A lysine on an exposed helix, flanked by a patch of leucine and valine, marked the site for this antibody Fv on large ribosomal subunit protein uL22 from an Omnitrophica bacterium. All structures and binding outcomes here were computed by a model, not measured.

Target sequence: MVSRSIARYIRVSTRKTGNVLDLVRGLPVVKAESVLDTINKRPAIYIKRALRSAVDSAEKKSKLTPADLYISMVKADKGPSLKRYRAASMGRATMIKHRTTHITLELDKIKRPEVKTIKEEARNKAKVKPQKVKIRKTSSKKEGA

Starting design: VH: QVQLQESGPGLVKPSETLSLTCTVSGFSLEYSMLHWVRQAPGKGLEWLGVIIPDLLTLYNTPFTSRLTISVDTSKNQFSLKLSSVTAADTAVYYCAREESSGSLHWGQGTLVTVSS VL: EIVLTQSPDFQSVTPKEKVTITCRASQSVHNLLHWYQQKPDQSPKLLIKHASTLQSGIPSRFSGSGSGTDFTLTINSLEAEDAATYYCQQSAALSTTFGQGTKLEIK

A model of the two together, with the target as the first chain:
Amino acid sequence: MVSRSIARYIRVSTRKTGNVLDLVRGLPVVKAESVLDTINKRPAIYIKRALRSAVDSAEKKSKLTPADLYISMVKADKGPSLKRYRAASMGRATMIKHRTTHITLELDKIKRPEVKTIKEEARNKAKVKPQKVKIRKTSSKKEGA
Amino acid sequence: QVQLQESGPGLVKPSETLSLTCTVSGFSLEYSMLHWVRQAPGKGLEWLGVIIPDLLTLYNTPFTSRLTISVDTSKNQFSLKLSSVTAADTAVYYCAREESSGSLHWGQGTLVTVSS
Amino acid sequence: EIVLTQSPDFQSVTPKEKVTITCRASQSVHNLLHWYQQKPDQSPKLLIKHASTLQSGIPSRFSGSGSGTDFTLTINSLEAEDAATYYCQQSAALSTTFGQGTKLEIK
């Protein structure tokens, strides 16, 4: 682990935040930033901010660039609900709950896989190597049809 | 193991809609960047678009008016529809999943010929 | 839109020679550039990811270099089985793109 960022009390649901985090988990930082910029969803704003904070830490501590880094761990945890009260009829107040979420994001250095080793693949995905690639046999003609 | 397999009609008439399905196994569609790429006979690779289920769909500019990419996570499938086809749409069509590295894991490919 | 331009388009090569194929991006793609080999009637096969990382199972005669906008695929001692078309792909943008391809033939 090269750097960590924690964003607390963000006002977005944990489920919606988790969906975006699942998309960027494991991505190179450069790619993750591009994806988050394209997503027009509120969680992406907070995730991008947390990502930038972790990148800035990695640059300061380890002199690594975004090109050297990938998102090694990311999670969303439910935070406390923030309660607000609004005046209502008959002298009573209506309770409004705002959901909060905590984002934890970690970066690590992109590692070069060793040829003919399965240790990195086994750590991430179980010990199954891709075996068969089906080769499609098609005849081509000079004409476009 | 991760597998993608294209299926659909091999012959489509001009002006009709080309419809293909990619059936996947060995990974969840929910968290995937899913691409369609085609290759006309003797030509290069042409990116058509990408879908990220429930988050976004992005099409290559020349195809924005004719192309629809959709996903059915309950069937482990995502699909391509290309309307108003011509002979220029004759190609091998690939579905692909983007790996965390950004490289693609390709399907086998299916030839679609547009001909009367 | 990130345009990838390969050079040369075509090359006829004697076995055992060193082959160099270049890919130039219209804007920086950092190291998010990948190389594929495609033989007739086959899906593209990944050779190199992240500009320089050799994919498992690919012979060590293949290597890649570069970052930013200028990238090179090198085959250090061409073998007959390396006759194919080669493509670069950028993944820095969600709208991924490919070079136009470089066809290698054996003399």
């Amino acid at each position: 682990m090269v750097s960590r960022s924690i964003a607390r009390y963000i006002r977005v649901s944990t489920r919606k935040t988790g969906n975006v985090l699942d998309l960027v988990r494991g991505l190179p930082v450069v790619k993750a930033e591009s994806v988050l910029d394209t997503i027009n969803k509120r969680p992406a704003i907070y995730i991008k901010r947390a990502l930038r904070s972790a990148v800035d830490s990695a640059e300061k501590k380890s002199k690594l660039t975004p090109a050297d880094l990938y998102i090694s761990m990311v999670k969303a945890d439910k935070g406390p609900s923030l309660k607000r009260y609004r005046a209502a009829s008959m002298g009573r107040a209506t309770m409004i709950k705002h959901r909060t979420t905590h984002i934890t994001l970690e970066l690590d250095k992109i590692k070069r896989p060793e040829v003919k080793t399965i240790k990195e693949e086994a750590r991430n995905k179980a010990k199954v190597k891709p075996q068969k690639v089906k080769i499609r046999k098609t005849s081509s003609k000079k004409e476009g049809a | 193991q991760v597998q993608l397999q294209e299926s659909g009609p091999g012959l489509v008439k001009p002006s009709e809609t080309l419809s293909l399905t990619c059936t996947v196994s060995g990974f969840s569609l929910e968290y995937s960047m899913l691409h369609w790429v085609r290759q006309a006979p003797g030509k290069g690779l042409e990116w058509l678009g990408v879908i990220i289920p429930d988050l976004l769909t992005l099409y290559n500019t020349p195809f924005t008016s004719r192309l629809t990419i959709s996903v059915d996570t309950s069937k482990n499938q995502f699909s391509l529809k290309l309307s108003s086809v011509t002979a220029a749409d004759t190609a091998v069509y690939y579905c692909a999943r983007e790996e965390s590295s950004g490289s693609l894991h390709w399907g086998q490919g299916t030839l679609v010929t547009v001909s009367s | 839109e990130i345009v990838l331009t390969q050079s040369p388009d075509f090359q006829s090569v004697t076995p055992k020679e060193k082959v160099t194929i270049t890919c130039r991006a219209s804007q920086s793609v950092h190291n998010l550039l990948h190389w594929y080999q495609q033989k007739p009637d086959q899906s593209p096969k990944l050779l190199i990811k992240h500009a320089s990382t050799l994919q498992s199972g690919i012979p060590s005669r293949f290597s890649g270099s570069g970052s930013g906008t200028d990238f090179t695929l090198t085959i250090n001692s061409l073998e007959a089985e390396d006759a194919a078309t080669y493509y670069c792909q950028q993944s820095a943008a969600l709208s991924t793109t490919f070079g136009q391809g470089t066809k290698l033939e054996i003399k």

Numbering runs sequentially along each chain, and binder residues are marked VH or VL. The lysine, target K31, formed a salt bridge with VH E98 and hydrogen bonds with the backbone of VL S91 and VL A93. VH M33, VH I52 and VH L55 gathered around target L23, while VH L56 lay against target T38 and I39. Each variant was made from, and compared with, the best design so far, called the template.

## Variant 1: VH I52L and VL N31Y

Scoring VH I52L together with VL N31Y suggested poorer binding. VH I52, in CDR-H2, had rested on target L23, while VL N31, in CDR-L1, only grazed target A67. The variant could not be placed reliably, so its contacts were unknown, and neither edit could be blamed alone.

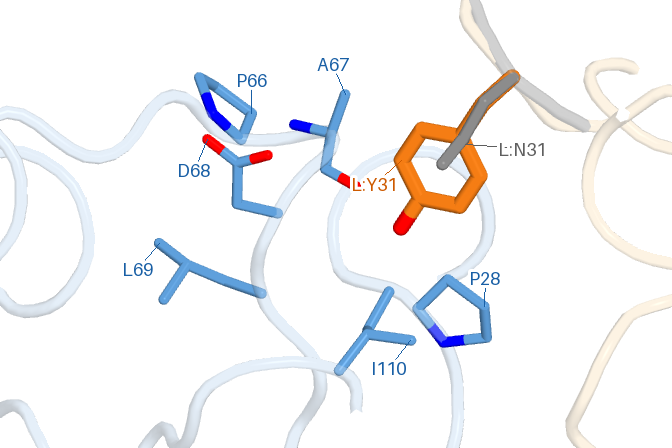
VL N31Y laid onto the template's pose near target P28, A67 and D68, with the old side chain gray, the new one orange and the target's residues blue. Here and below, any dashes link polar atoms that lie close in one sampled model; only those that persist from model to model count as bonds in the text.

## Variant 2: VL A93S

Relative to the template, VL A93S gave an equivalent predicted binder and was not kept. Although the Fv took a different pose, this CDR-L3 position still hydrogen-bonded to target K31. The bond used the binder's backbone, which may explain why either small side chain served.

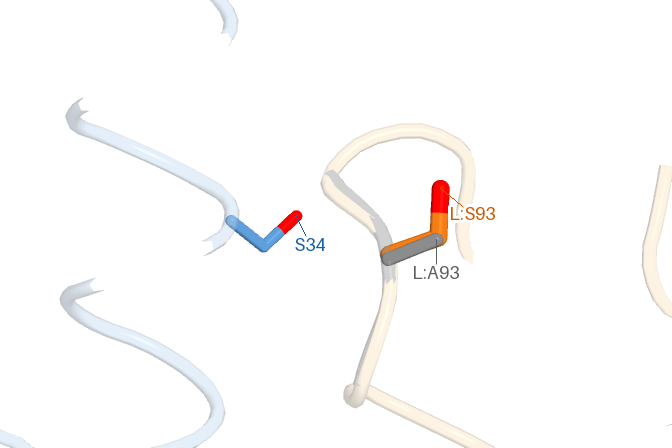
VL A93S beside target S34, with the old binder laid onto the new pose.

## Variant 3: VH L56Q

Predicted binding after VH L56Q was weaker. The CDR-H2 leucine had covered target T38 and I39, and with glutamine no dependable pose emerged. A polar amide was probably a poor substitute against the nonpolar parts of those residues.

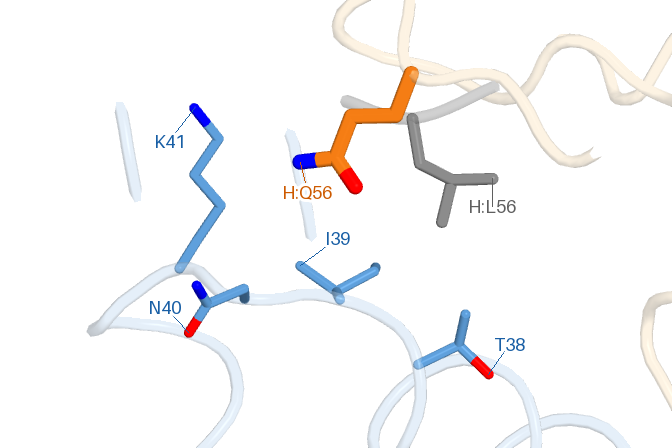
VH L56Q laid onto the template's pose near target T38, I39, N40 and K41.

## Variant 4: VH I52W

In the model, VH I52W looked like a worse binder than the template. Isoleucine had fitted against target L23, whereas the tryptophan variant had no convincing placement. The large indole may not have suited the space beside that leucine.

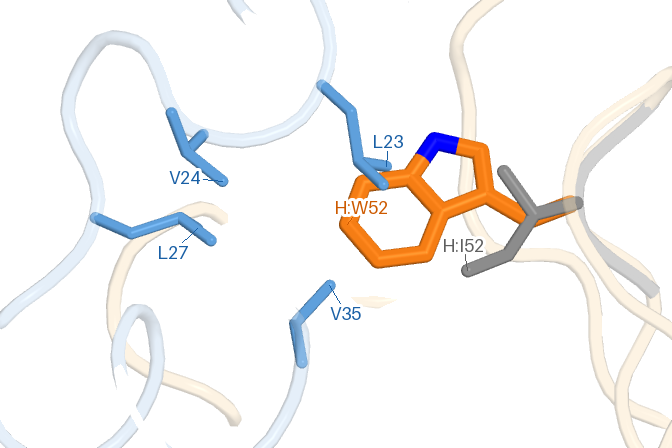
VH I52W laid onto the template's pose near target L23, V24, L27 and V35.

## Variant 5: VH S100K

Scoring VH S100K suggested far better binding, and this variant became the template. The CDR-H3 serine had only brushed target G26, L27 and P28. With a shift in pose, lysine hydrogen-bonded to the backbone of target L23 and R25, where a helix gave way to a loop. Carbonyls at the end of a helix often lack partners, so a long side chain with a positive tip probably supplied what serine was too short to offer.

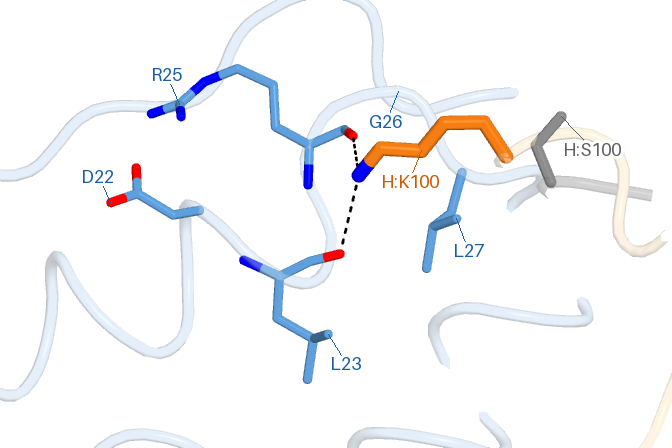
VH S100K with target D22, L23, R25, G26 and L27.

## Variant 6: VH L55I

VH L55I left the Fv about level with the template in predicted binding and was set aside. Leucine at this CDR-H2 position had touched target L23, and isoleucine reached target I39 as well. However, the pose shifted and VH M33 came away from target K31, so gain and loss may have cancelled.

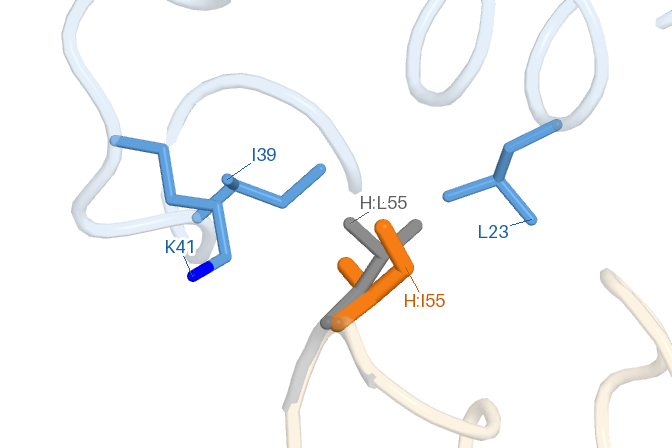
VH L55I near target L23, I39 and K41, with the old binder laid onto the new pose.

## Variant 7: VH Y31N

Computed binding after VH Y31N was stronger, and the edit was carried forward. The CDR-H1 tyrosine had hydrogen-bonded to target N19 and leaned on both it and target D22. In the shifted pose, asparagine kept only the contact with target D22. These losses did not explain the improvement, though a smaller residue may have let the Fv settle better.

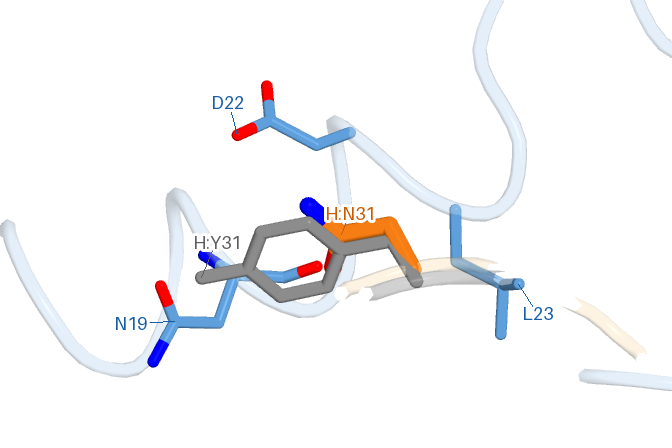
VH Y31N with target N19, D22 and L23.

## Variant 8: VL T53V

The modelled VL T53V variant looked neither better nor worse than the template, which was retained. Threonine and valine are similar in shape, and both lay against target P113 from CDR-L2. The hydroxyl apparently mattered little there.

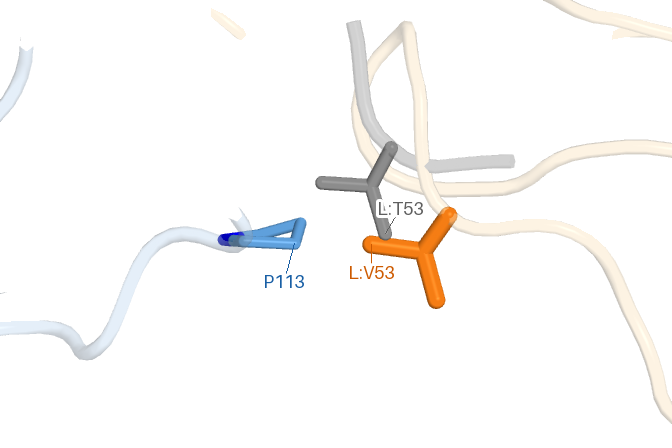
VL T53V beside target P113.

## Variant 9: VL S52E

Scoring VL S52E suggested essentially unchanged binding, so the template stood. Neither serine nor glutamate held a lasting contact with the target from this CDR-L2 position, and the added charge presumably faced mostly solvent.

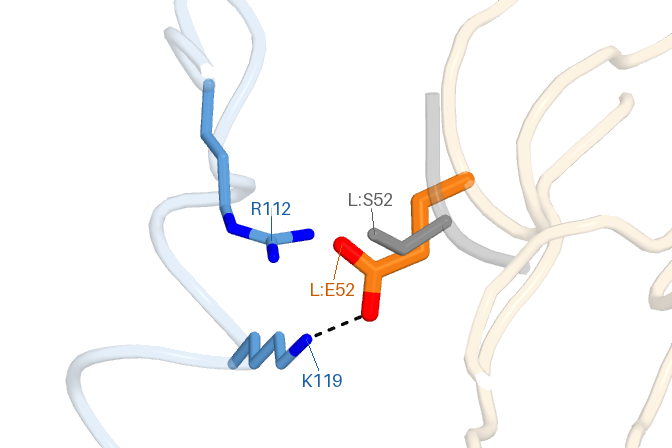
VL S52E with target R112 and K119.

## Variant 10: VL H50Y

Compared with the template, VL H50Y was predicted to bind about equally well and was not adopted. Histidine in CDR-L2 had skimmed target P28, and tyrosine settled more fully against it. Aromatic rings often pair well with proline, but here the closer contact brought no evident benefit.

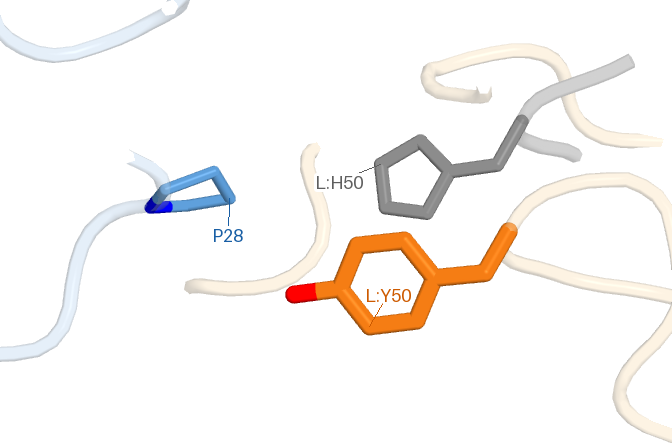
VL H50Y beside target P28.

## Variant 11: VH M33I

Expected binding after VH M33I was about the same, and methionine stayed. From CDR-H1 it had spanned target L23 and K31, while the shorter isoleucine reached only target L23. The pose shifted, and VL A93 lost its backbone hydrogen bond to target K31. Both lost contacts therefore seemed dispensable in this setting.

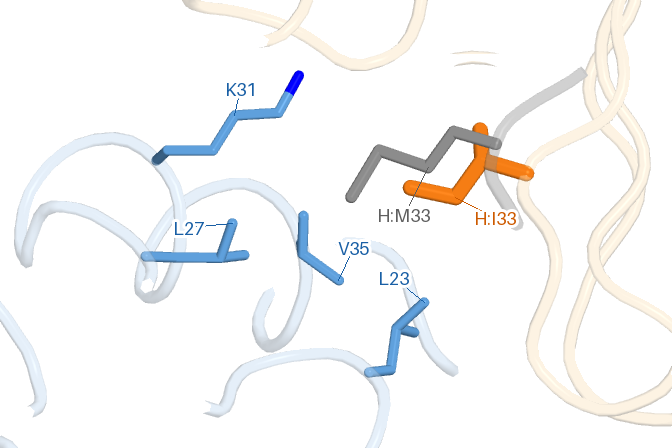
VH M33I with target L23, L27, K31 and V35.

## Variant 12: VL A92I and VL A93I

With VL A92I and VL A93I together, the Fv looked like a better binder in the model and became the template. VL A92, by then only just touching target K31 and S34, gave way to an isoleucine whose backbone hydrogen-bonded to target S34. VL I93 gave up the alanine's backbone bond to target K31 and made only glancing contacts.

As the pose shifted, VH K100 added a hydrogen bond to the backbone of target D22, and VH M33 left target K31. The branched side chains may have helped by reseating CDR-L3, but the credit could not be assigned to either edit alone.

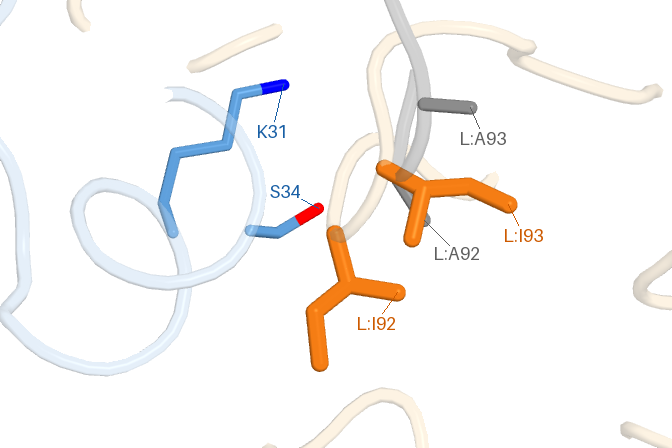
VL A92I and VL A93I with target K31 and S34.

## Variant 13: VH L56N

Scoring VH L56N suggested poorer binding. Asparagine stayed against target T38 and hydrogen-bonded to its side chain and backbone, but lost leucine's contact with target I39. Elsewhere, VH L55 met target I39 and VL H30 met target A67. Taken with the glutamine result, this implied that nonpolar cover was worth more here than hydrogen bonds, which must compete with water.

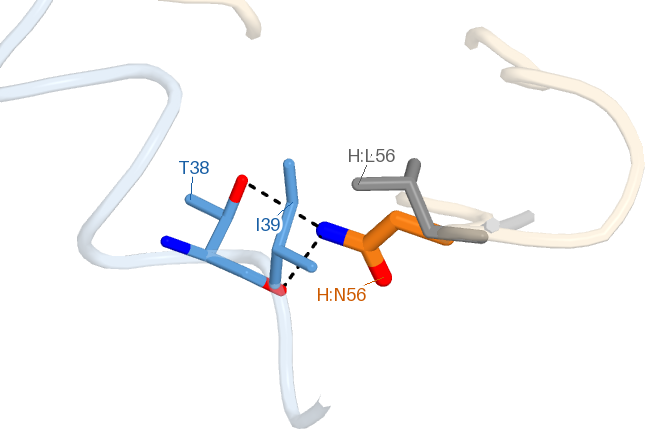
VH L56N with target T38 and I39.

## Variant 14: VH E98Y

Relative to the template, VH E98Y made the Fv a far poorer predicted binder. The CDR-H3 glutamate had formed the salt bridge with target K31. Tyrosine hardly met that lysine, and the Fv adopted a different pose, suggesting that the charge pair had anchored the interface.

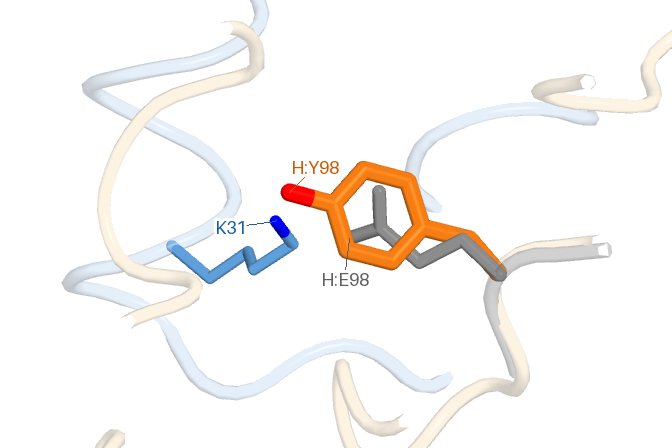
VH E98Y beside target K31, with the old binder laid onto the new pose.

## Variant 15: VH I52L

Modelled binding after VH I52L alone was far weaker. Isoleucine had pressed against target L23, but leucine found no stable contact and the Fv sat differently. Since the two are isomers, the position of the branch probably mattered. This edit might also have accounted for the first variant's decline, although that template differed.

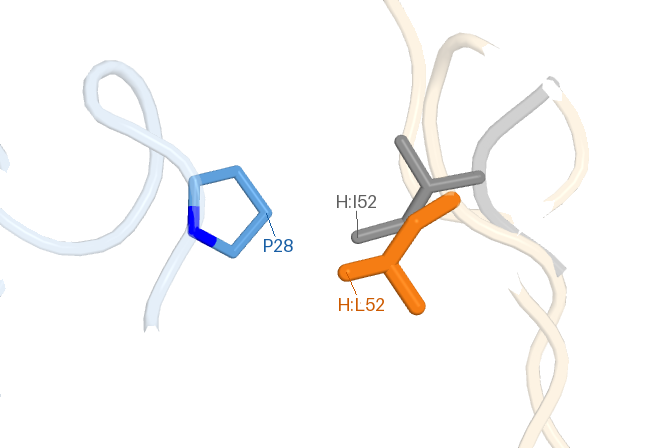
VH I52L with target P28, the old binder laid onto the new pose.

## Variant 16: VH I52Y

The VH I52Y variant looked like a much worse binder than the template in the prediction. Tyrosine kept the contact with target L23, but the pose shifted. VL gained contacts with target S34 and A67, while VH N31 and VH K100 lost theirs with target D22, and VH L56 left target T38. The bulky ring seemed to fit only at its neighbours' expense.

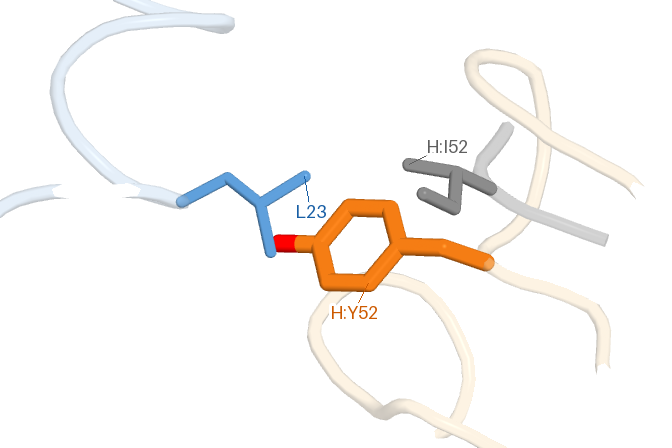
VH I52Y beside target L23.

## Variant 17: VH L55E

Scoring VH L55E suggested far poorer binding. In this template the leucine rested on target V20, and the glutamate variant gave no trustworthy pose. Isoleucine had been tolerated earlier, so the likely problem was bringing a charge against a nonpolar surface.

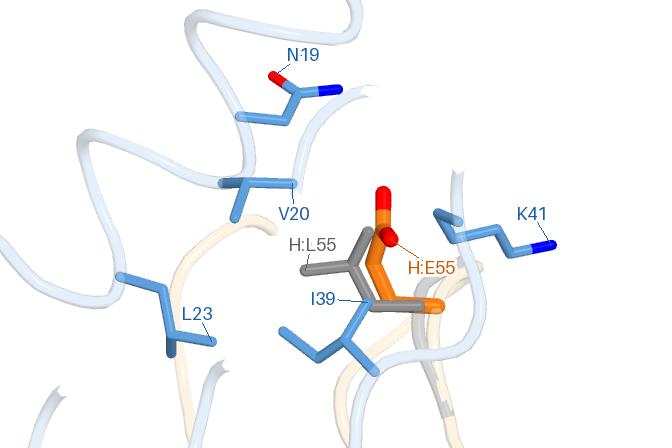
VH L55E laid onto the template's pose near target N19, V20, L23, I39 and K41.

## The resulting design and what the target favored

The best design overall was variant 12, carrying VH Y31N, VH S100K, VL A92I and VL A93I. It was predicted to bind far better than the starting design, and its interface was modelled with confidence.

Final design: VH: QVQLQESGPGLVKPSETLSLTCTVSGFSLENSMLHWVRQAPGKGLEWLGVIIPDLLTLYNTPFTSRLTISVDTSKNQFSLKLSSVTAADTAVYYCAREEKSGSLHWGQGTLVTVSS VL: EIVLTQSPDFQSVTPKEKVTITCRASQSVHNLLHWYQQKPDQSPKLLIKHASTLQSGIPSRFSGSGSGTDFTLTINSLEAEDAATYYCQQSIILSTTFGQGTKLEIK

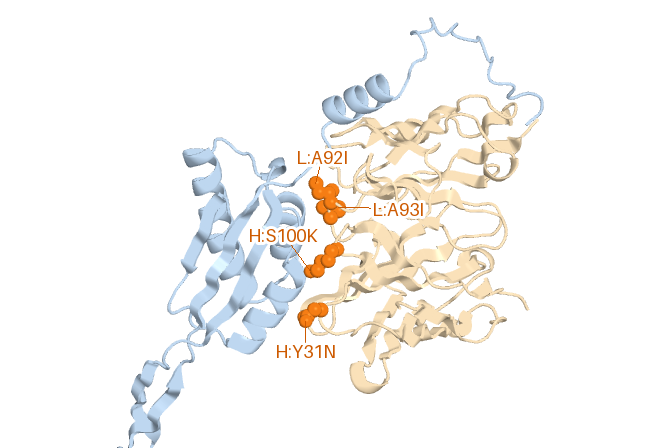
The whole final complex, with the target pale blue, the binder pale orange and the side chains that differ from the start as orange spheres.

The predictions favored two charged anchors in CDR-H3: VH E98 to pair with target K31, and VH K100 to reach the backbone of target D22, L23 and R25. Beside them, they favored an aliphatic CDR-H2, with VH I52 on target L23, leucine or isoleucine at VH 55 near target V20 and L23, and VH L56 across target T38 and I39. Asparagine was preferred to tyrosine at VH 31. In CDR-L3, whose backbone bonded to target K31 and S34, paired isoleucines at VL 92 and 93 were preferred to alanines.

The tested edits in CDR-L2 and at VH 33 made little computed difference. The predictions argued against trading the salt bridge for an aromatic ring, placing an acid at VH 55 or an amide at VH 56, and replacing VH I52 with a large aromatic or even with leucine.